# Mutations in a minibinder against a bS18 alanine N-acetyltransferase

The target is the [ribosomal protein bS18]-alanine N-acetyltransferase of Candidatus Acetothermia bacterium, and the binder is a 93-residue protein with three helices.

Target sequence: MRIRRAGPLDLLGIYRVEKASFPDPWPLLAFLPYVLERDSLAFVAEEEGIVGFLLAFWEGEEVHIHDLAVLPEHRRRGIASALLSRLLDETKGAKRVRLEVRASNAAAQAFYKKHGFREAAFLPHYYEDGEDGILMIREVSQA

Starting binder sequence: ETLDEMDLESLKDLLRWIAEIAEDLLEAQRRYGGGDEDKQALILIRIALKFFRENREIIDRSDDDDEEDELRRAIRRLFRDIRDFVERNYPRN

Folding the sequences together gives this model.
């Protein structure tokens, strides 16, 4: 298994993982900025094809994670952790890394807490269906 | 190759490629689509096609070096519009 930066040729592979991972997947064209813009932070996990990805963006001195997915049959093998660790290794210059999660998604919350994120704010009715969100932040420490 | 690394011909090729994808998606939608969830995807397709039409003069003109920066800025605006649309309609995590 290999973690690498995503490029434009990965567009369909990323989309396939997205479609397999979510009932309301992003449309294909949504991934274009992430594989083409300089400020994007897009990574893929690769075996015999793309099995996972992480999409983030620089926003000033912060990094914002927008999406993270692993194919269902490849979960619980540390792939999501490897993708996140690669992002964190490449963004040691950031002040913090942030993301939003659904309040009901205890598994994602536990995953990010395990990697040093903390709950920073409650976001009422953040999601389209009215569900609340939680802002999670990891402050970046330098030795 | 990132957007910042592309020369003018590569930027023109990128925009043509995006338009071709959007046209193919629109045709597939006309033949096989119809669900409510497809309406949001269709809006994004139409954003991309509108952008291509509005910037067709830049694509079709004879080159000079000033066109490269203009086209790169236009594509960055498209990508910001795409990201903003996704954040409003498909928040993730």
């Amino acid at each position: 298994m290999r973690i690498r930066r995503a490029g434009p040729l990965d567009l369909l592979g990323i989309y396939r993982v997205e479609k397999a991972s979510f009932p309301d997947p992003w449309p294909l064209l949504a991934f274009l900025p992430y594989v083409l813009e300089r400020d994007s932070l897009a990574f893929v996990a690769e075996e015999e094809g793309i099995v996972g990805f992480l999409l983030a963006f620089w926003e000033g001195e912060e990094v914002h994670i927008h999406d993270l997915a692993v194919l269902p049959e490849h979960r619980r093998r540390g792939i999501a952790s490897a993708l996140l660790s690669r992002l964190l290794d490449e963004t040691k210059g950031a002040k913090r890394v942030r993301l939003e999660v659904r309040a009901s998604n205890a598994a994602a919350q536990a995953f990010y807490k395990k990697h040093g994120f903390r709950e920073a704010a409650f976001l009422p009715h953040y999601y389209e269906d009215g569900e609340d969100g939680i802002l999670m932040i990891r402050e970046v420490s330098q030795a | 190759e990132t957007l910042d690394e592309m020369d003018l011909e590569s930027l023109k090729d990128l925009l043509r490629w995006i338009a071709e994808i959007a046209e193919d998606l629109l045709e597939a939608q006309r033949r096989y689509g119809g669900g409510d969830e497809d309406k949001q995807a269709l809006i994004l397709i139409r954003i991309a096609l509108k952008f291509f039409r509005e910037n067709r003069e830049i694509i079709d003109r004879s080159d000079d070096d000033d066109e490269e920066d203009e086209l790169r800025r236009a594509i960055r605006r498209l990508f910001r519009d795409i990201r903003d649309f996704v954040e409003r309609n498909y928040p993730r995590n």

The site centres on a nonpolar, helical stretch of the target that includes L29, A30, L32, P33 and L36. Target loops flank it, with W26 and P27 on one side and the charged E37 and R38 on the other. The binder's helices cover the nonpolar stretch, its N-terminus lies by target L36 and R38, and its C-terminal tail runs past target W26.

Every structure and effect on binding described here comes from computation rather than experiment. Each mutant is compared with its parent, the best design up to that point. Target residues are labelled as such, and all others belong to the binder.

## L14E

Modelling L14E suggests much poorer binding to the target. In the parent, L14 on helix 1 rests against target L36. Glutamate gives up that contact and only grazes target P8, while W17 and F79 both lose target L32. A new contact between I45 and target L29 does not compensate. A short, acidic side chain probably suits this nonpolar patch poorly, and the mutation is dropped.

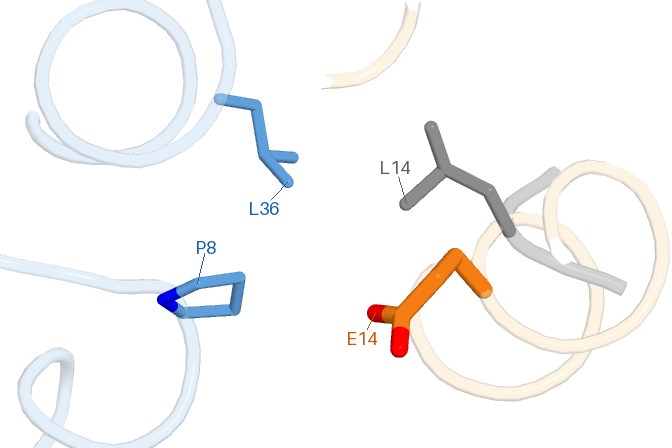
L14E beside target P8 and L36, with the old side chain in gray, the new one in orange and target residues in blue. The close-ups each come from a single predicted structure, whose polar contacts are dashed; the text goes by what most predictions agree on, which may be fewer bonds.

## L14K, V86L and E87H

With L14K, V86L and E87H, predicted affinity falls sharply. In the parent, L14 meets target L36, V86 on helix 3 meets target W26 and A30, and E87 lies near the like-charged target E59. The mutant cannot be placed reliably on the target, so its contacts are unknown and no single mutation can be blamed. The parent stays.

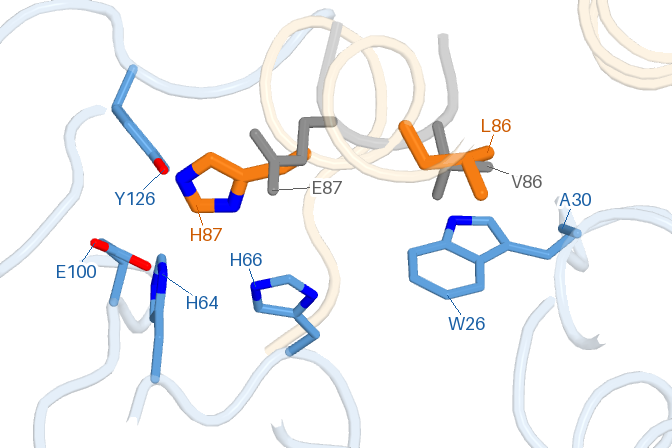
V86L and E87H with target W26, A30, H64 and H66.

## I21F

The I21F mutant is expected to associate less readily than the parent. I21 on helix 1 touches target L29, and phenylalanine reaches target L28 as well. A41 gains target P27, but W17 loses target L32 and L25 loses target L29. The ring may win its extra contact by displacing its neighbours on the helix. Isoleucine is retained.

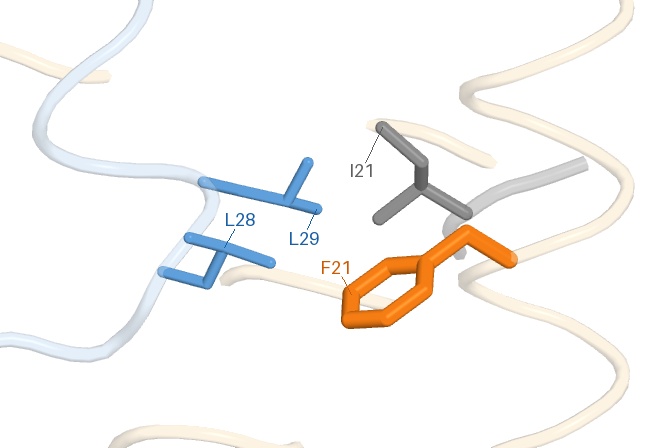
I21F next to target L28 and L29.

## I82R, E87Q and N93M

Calculations on I82R, E87Q and N93M point to far weaker binding. The parent's I82 on helix 3 sits against target A30 and P33, E87 is near target E59, and the N93 backbone hydrogen-bonds to target R102 and Y127. No dependable complex emerges for the mutant. Placing arginine against a nonpolar surface is a plausible cost, but it is not tested alone. None of the mutations is kept.

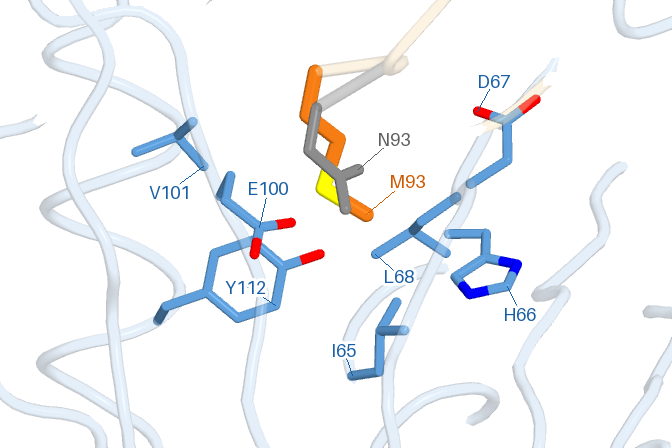
N93M among target H66, D67, L68 and E100.

## Y90F

As a result of Y90F, computed affinity decreases. Y90 in the tail lies against target P25, W26 and P27, and its backbone hydrogen-bonds to target W26. Phenylalanine preserves all of this, while A41 gains target P27 and E87 gains target H66. The contacts do not explain why removing the hydroxyl is unfavorable. Tyrosine stays.

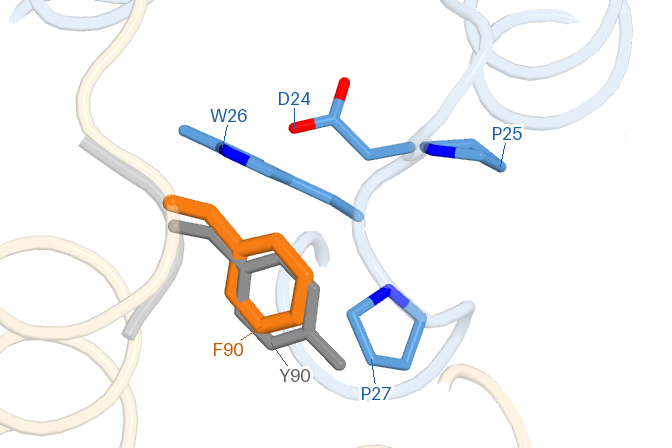
Y90F alongside target D24, P25, W26 and P27.

## R16Y, G34P and L44I

The mutant carrying R16Y, G34P and L44I is predicted to bind less well than the parent. Positions 16, on helix 1, and 34, in a loop, make no lasting contact with the target before or after. On helix 2, L44 spans target P27, L29 and A30, whereas isoleucine misses the proline. W17 also loses target L32. L44I is the natural suspect, although the other mutations could affect the fold. The parent stands.

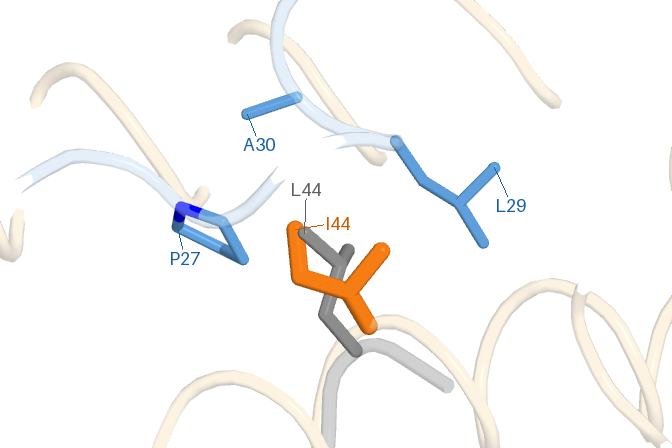
L44I in the triple mutant, with target P27, L29 and A30.

## L44I

Modelling L44I alone also suggests poorer binding. Here isoleucine keeps target P27 and L29 but loses target A30. Leucine and isoleucine are isomers, so the cost probably lies in shape, with isoleucine branching closer to the backbone. This mutation could by itself account for the previous result, and it is discarded.

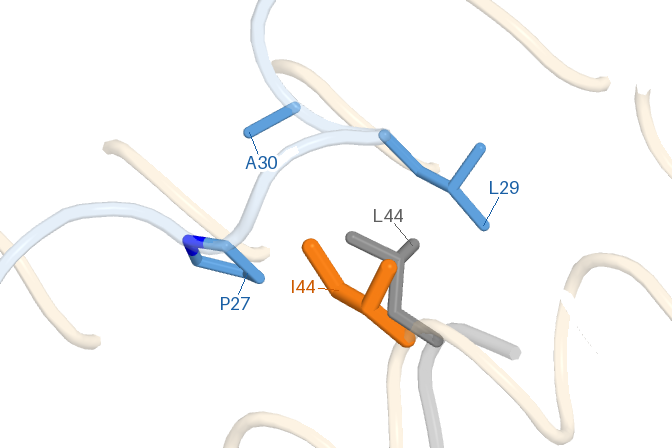
L44I alone, with target P27, L29 and A30.

## D4E, N89H and R92Q

Predicted affinity drops with D4E, N89H and R92Q. Position 4 stays against target R38, and histidine at 89 turns a marginal contact with target E128 into a hydrogen bond. In the tail, R92 forms salt bridges with target E18 and D24. Glutamine occupies the same place and hydrogen-bonds to target E18, but cannot pair charges. That loss may outweigh the gains, though the mutations are not separated. All three are set aside.

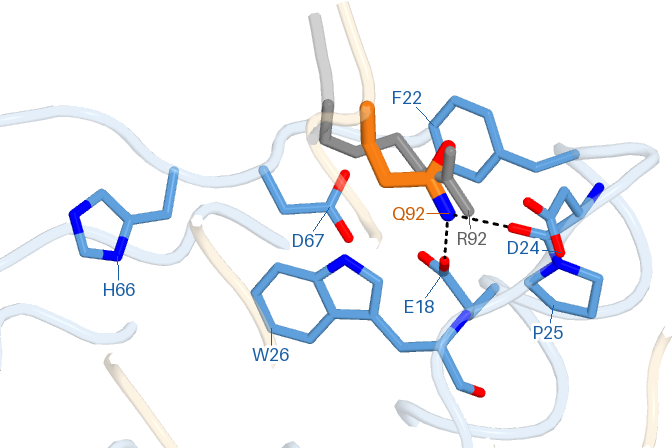
R92Q surrounded by target E18, F22, D24, W26 and D67.

## L3E, L14F and L44Y

The L3E, L14F and L44Y mutant is expected to associate far less readily than the parent. In the parent, the L3 backbone and L14 side chain both engage target L36, and L44 fits against target P27, L29 and A30. The mutant's position on the target is uncertain. Tyrosine may be too bulky at 44, but either other mutation could contribute. The parent is unchanged.

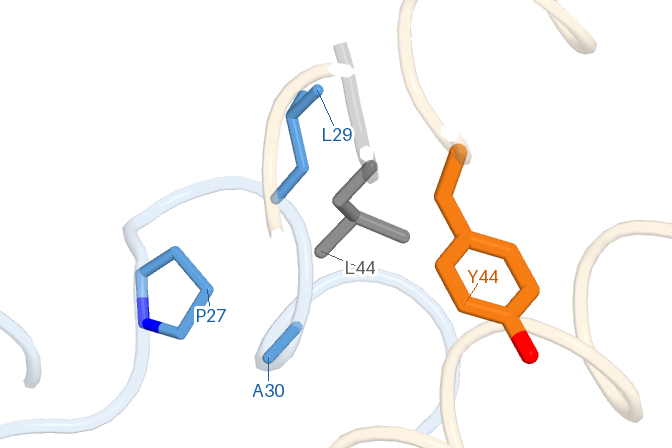
L44Y overlaid on the parent's pose, near target P27, L29 and A30.

## T2R, A48V and E70L

Calculations on T2R, A48V and E70L suggest better binding. T2 only brushes target L36 and R38. Arginine lies against target L36 and hydrogen-bonds to target S40 and the backbone of target A6, Y34 and V35, despite the nearby positive charge of target R5. On helix 2, valine at 48 makes firm contact with target L29, which alanine scarcely reaches. Position 70 on helix 3 has no steady contact in either form. Elsewhere, P91 gains target Y126 and W17 loses target L32.

The added reach at 2 and the fuller packing at 48 are both plausible contributors, and neither is isolated. This mutant becomes the parent.

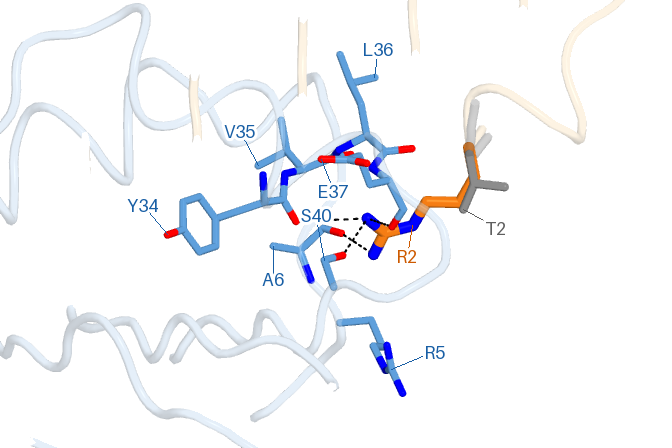
T2R with target R5, A6, Y34, V35, L36 and S40.

## L14R

As a result of L14R, predicted affinity increases. Arginine keeps leucine's contact with target L36 and extends to target P8. I18 gains target L36 and R2 settles against target E37 and R38, while I82 loses target A30 and P91 loses target Y126. No salt bridge appears at 14, so arginine may act through its long aliphatic stem, which can cover nonpolar surface while holding the charge farther out than glutamate can. L14R is carried forward into the new parent.

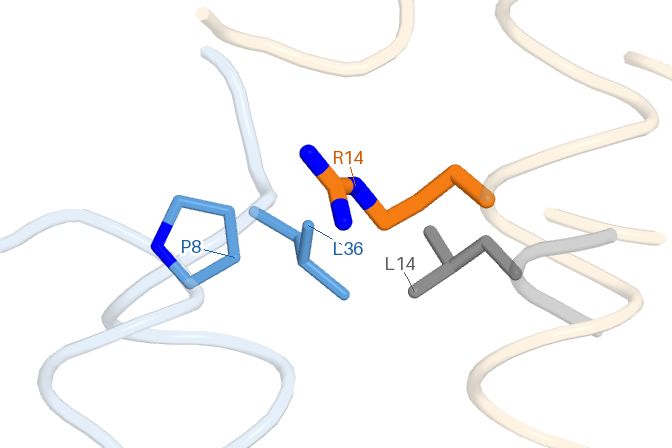
L14R beside target P8 and L36.

## L44I in the R14 background

With L44I, this design is expected to associate less readily than its parent. Isoleucine now touches target P27, L29 and A30, just as leucine does, while F79 loses target L32 and I82 regains target A30. The local contacts do not explain the result, but the preference for leucine holds in both backgrounds. L44 stays.

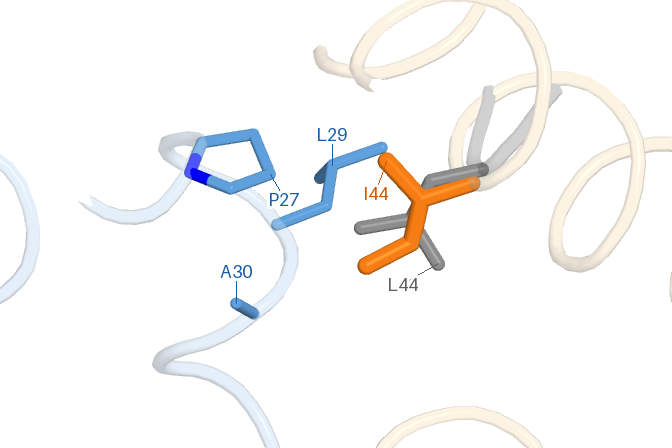
L44I in the R14 background, with target P27, L29 and A30.

## D4E, R88K and R92Q

Modelling D4E, R88K and R92Q suggests essentially unchanged binding. Glutamate at 4 trades aspartate's salt bridge with target R38 for a hydrogen bond to that residue's backbone, and approaches the like-charged target E37. Position 88 only skims target E128 in either form.

In this parent, R92 touches target H66 and no longer forms its earlier salt bridges. Glutamine keeps that contact and adds a backbone hydrogen bond to target Y127. Having no salt bridge to lose at 92 may be why this set is tolerated. The parent is retained.

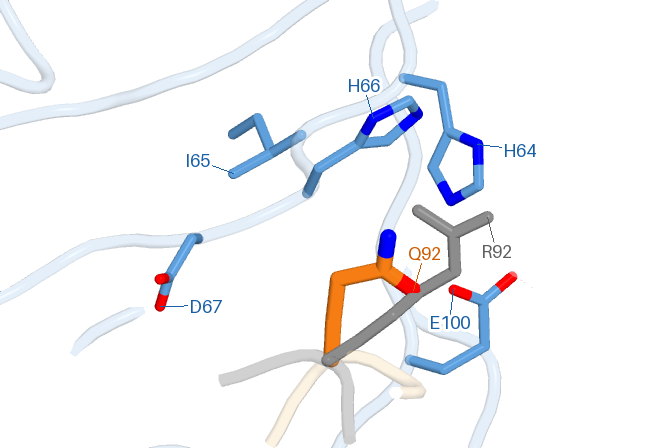
R92Q near target H64, H66, D67 and E100.

## R14L, L44Y and V48A

Computed affinity falls steeply with R14L, L44Y and V48A. The reversions remove the contacts of position 14 with target P8 and position 48 with target L29. Tyrosine at 44 keeps target P27 but loses target L29 and A30. On helix 1, W17 shifts from target P8 to target L32, and I18 and L25 each lose a contact, although I21 gains target L29. Thinner coverage of the nonpolar stretch is a likely cause, with each mutation's share unknown. The mutant is dropped.

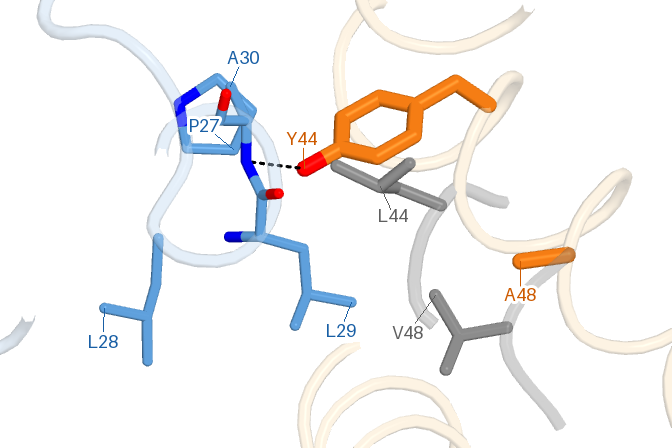
L44Y and V48A with target P27, L28, L29 and A30.

## L3M, F79I and V86L

The L3M, F79I and V86L mutant is predicted to bind far less well than the parent. F79 on helix 3 normally spans target L32, P33, L36 and E37, with L3 at target L36 and V86 at target W26 and A30. The mutant yields no trustworthy bound structure. Losing the broad aromatic ring may matter, but V86L also appears in an earlier mutant with a large predicted loss. The parent stays.

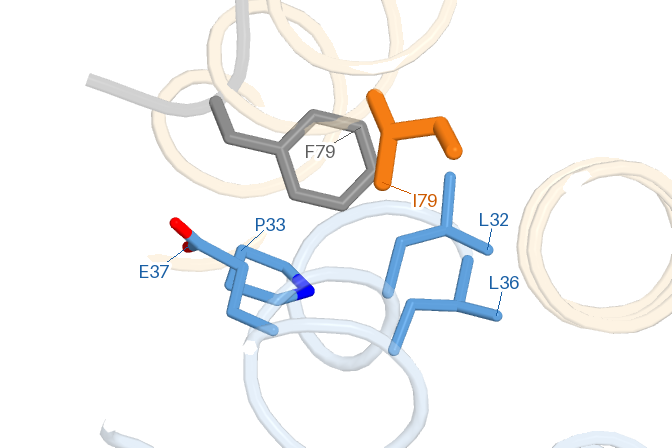
F79I superimposed on the parent's pose, with target L32, P33, L36 and E37.

## L44E

Calculations on L44E indicate much weaker binding. Leucine's partners, target P27, L29 and A30, have nonpolar side chains that offer a carboxylate nothing in exchange for the water it would shed. This reading is an inference from the parent, because the mutant cannot be positioned with confidence. Leucine is kept.

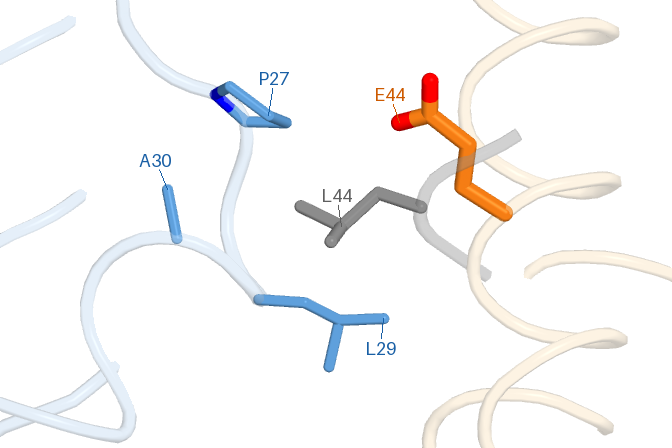
L44E placed on the parent's pose, with target P27, L29 and A30.

## L3M, V86I and P91E

With L3M, V86I and P91E, predicted affinity roughly holds. Methionine preserves leucine's packing and backbone hydrogen bond with target L36. Isoleucine at 86 keeps target W26 and A30 and adds target P27. Glutamate at 91 retains the backbone bond to target W26, forms a salt bridge with target R102 and touches target Y127. These additions bring no clear benefit, perhaps because F79 loses target L32. The parent remains in place.

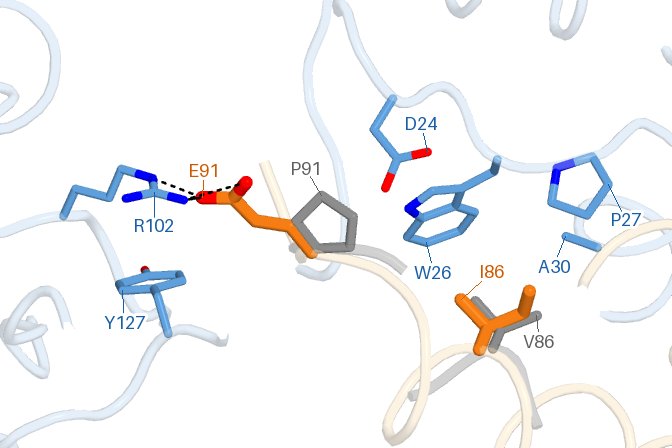
P91E and V86I with target W26, P27, A30, R102 and Y127.

## R2M, I21T and I45V

The R2M, I21T and I45V mutant is expected to associate much less readily than the parent. Position 2 moves from target E37 and R38 to target L36 and E37. Position 21 remains a marginal contact, and position 45 on helix 2 still meets target L29. Despite gains elsewhere, D4 loses its packing against target R38, W17 loses target P8 and I18 loses target L36. The N-terminal region may be less well seated, though no single mutation can be held responsible. None is kept.

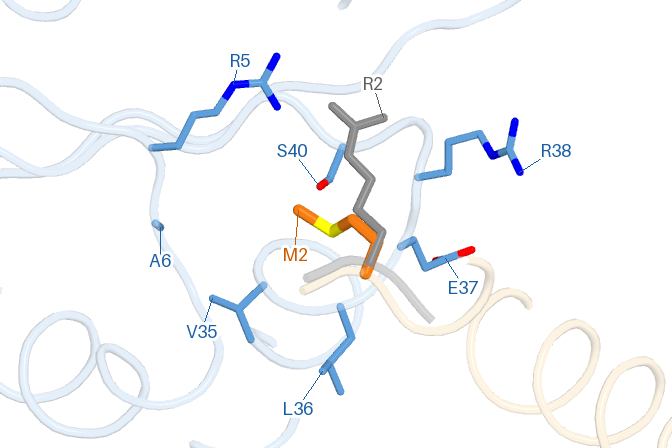
R2M with target R5, L36, E37, R38 and S40.

## The final design: T2R, L14R, A48V and E70L

The best design overall carries T2R, L14R, A48V and E70L. It is predicted to bind far better than the starting binder, and its interface is modelled with confidence.

Final binder sequence: ERLDEMDLESLKDRLRWIAEIAEDLLEAQRRYGGGDEDKQALILIRIVLKFFRENREIIDRSDDDDEEDLLRRAIRRLFRDIRDFVERNYPRN

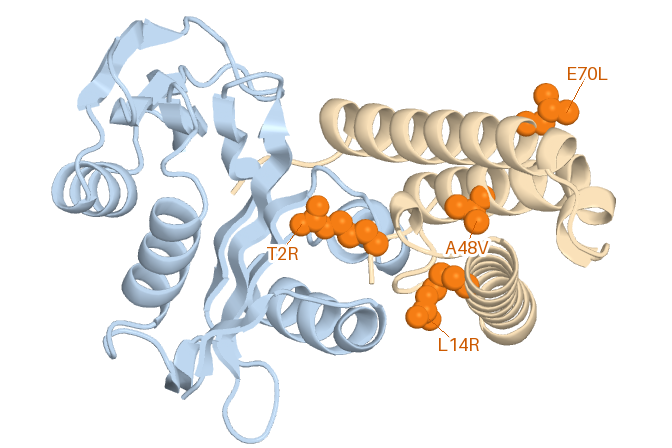
The whole final complex, with the target in pale blue, the binder in pale orange and the side chains that differ from the start as orange spheres.

## What the target wants from a binder

The predictions favor closely fitted nonpolar side chains over the target's stretch from W26 to L36. Leucine at 44 is the best-supported choice, with I45 and V48 joining it around target L29. On helix 3, the aromatic F79 and the aliphatic I82 and V86 cover the rest of the stretch, and R83 pairs with target E37. The case for these helix 3 residues rests on contacts and, except for R83, on combined mutants.

At the rim, the predictions favor arginine at 14, reaching target P8 and L36, and arginine at 2, although its effect is never isolated. The backbone at 3 bonds to target L36 with either leucine or methionine. In the tail, tyrosine is preferred to phenylalanine at 90, while 91 and 92 tolerate the substitutions tried in the final background.

The predictions disfavor glutamate at 14 or 44, isoleucine at 44 and phenylalanine at 21. Tyrosine at 44, isoleucine at 79, arginine at 82 and leucine at 86 are also suspect, but occur only alongside other mutations. Extra contacts alone are a poor guide, since several mutants add them with no predicted gain in binding.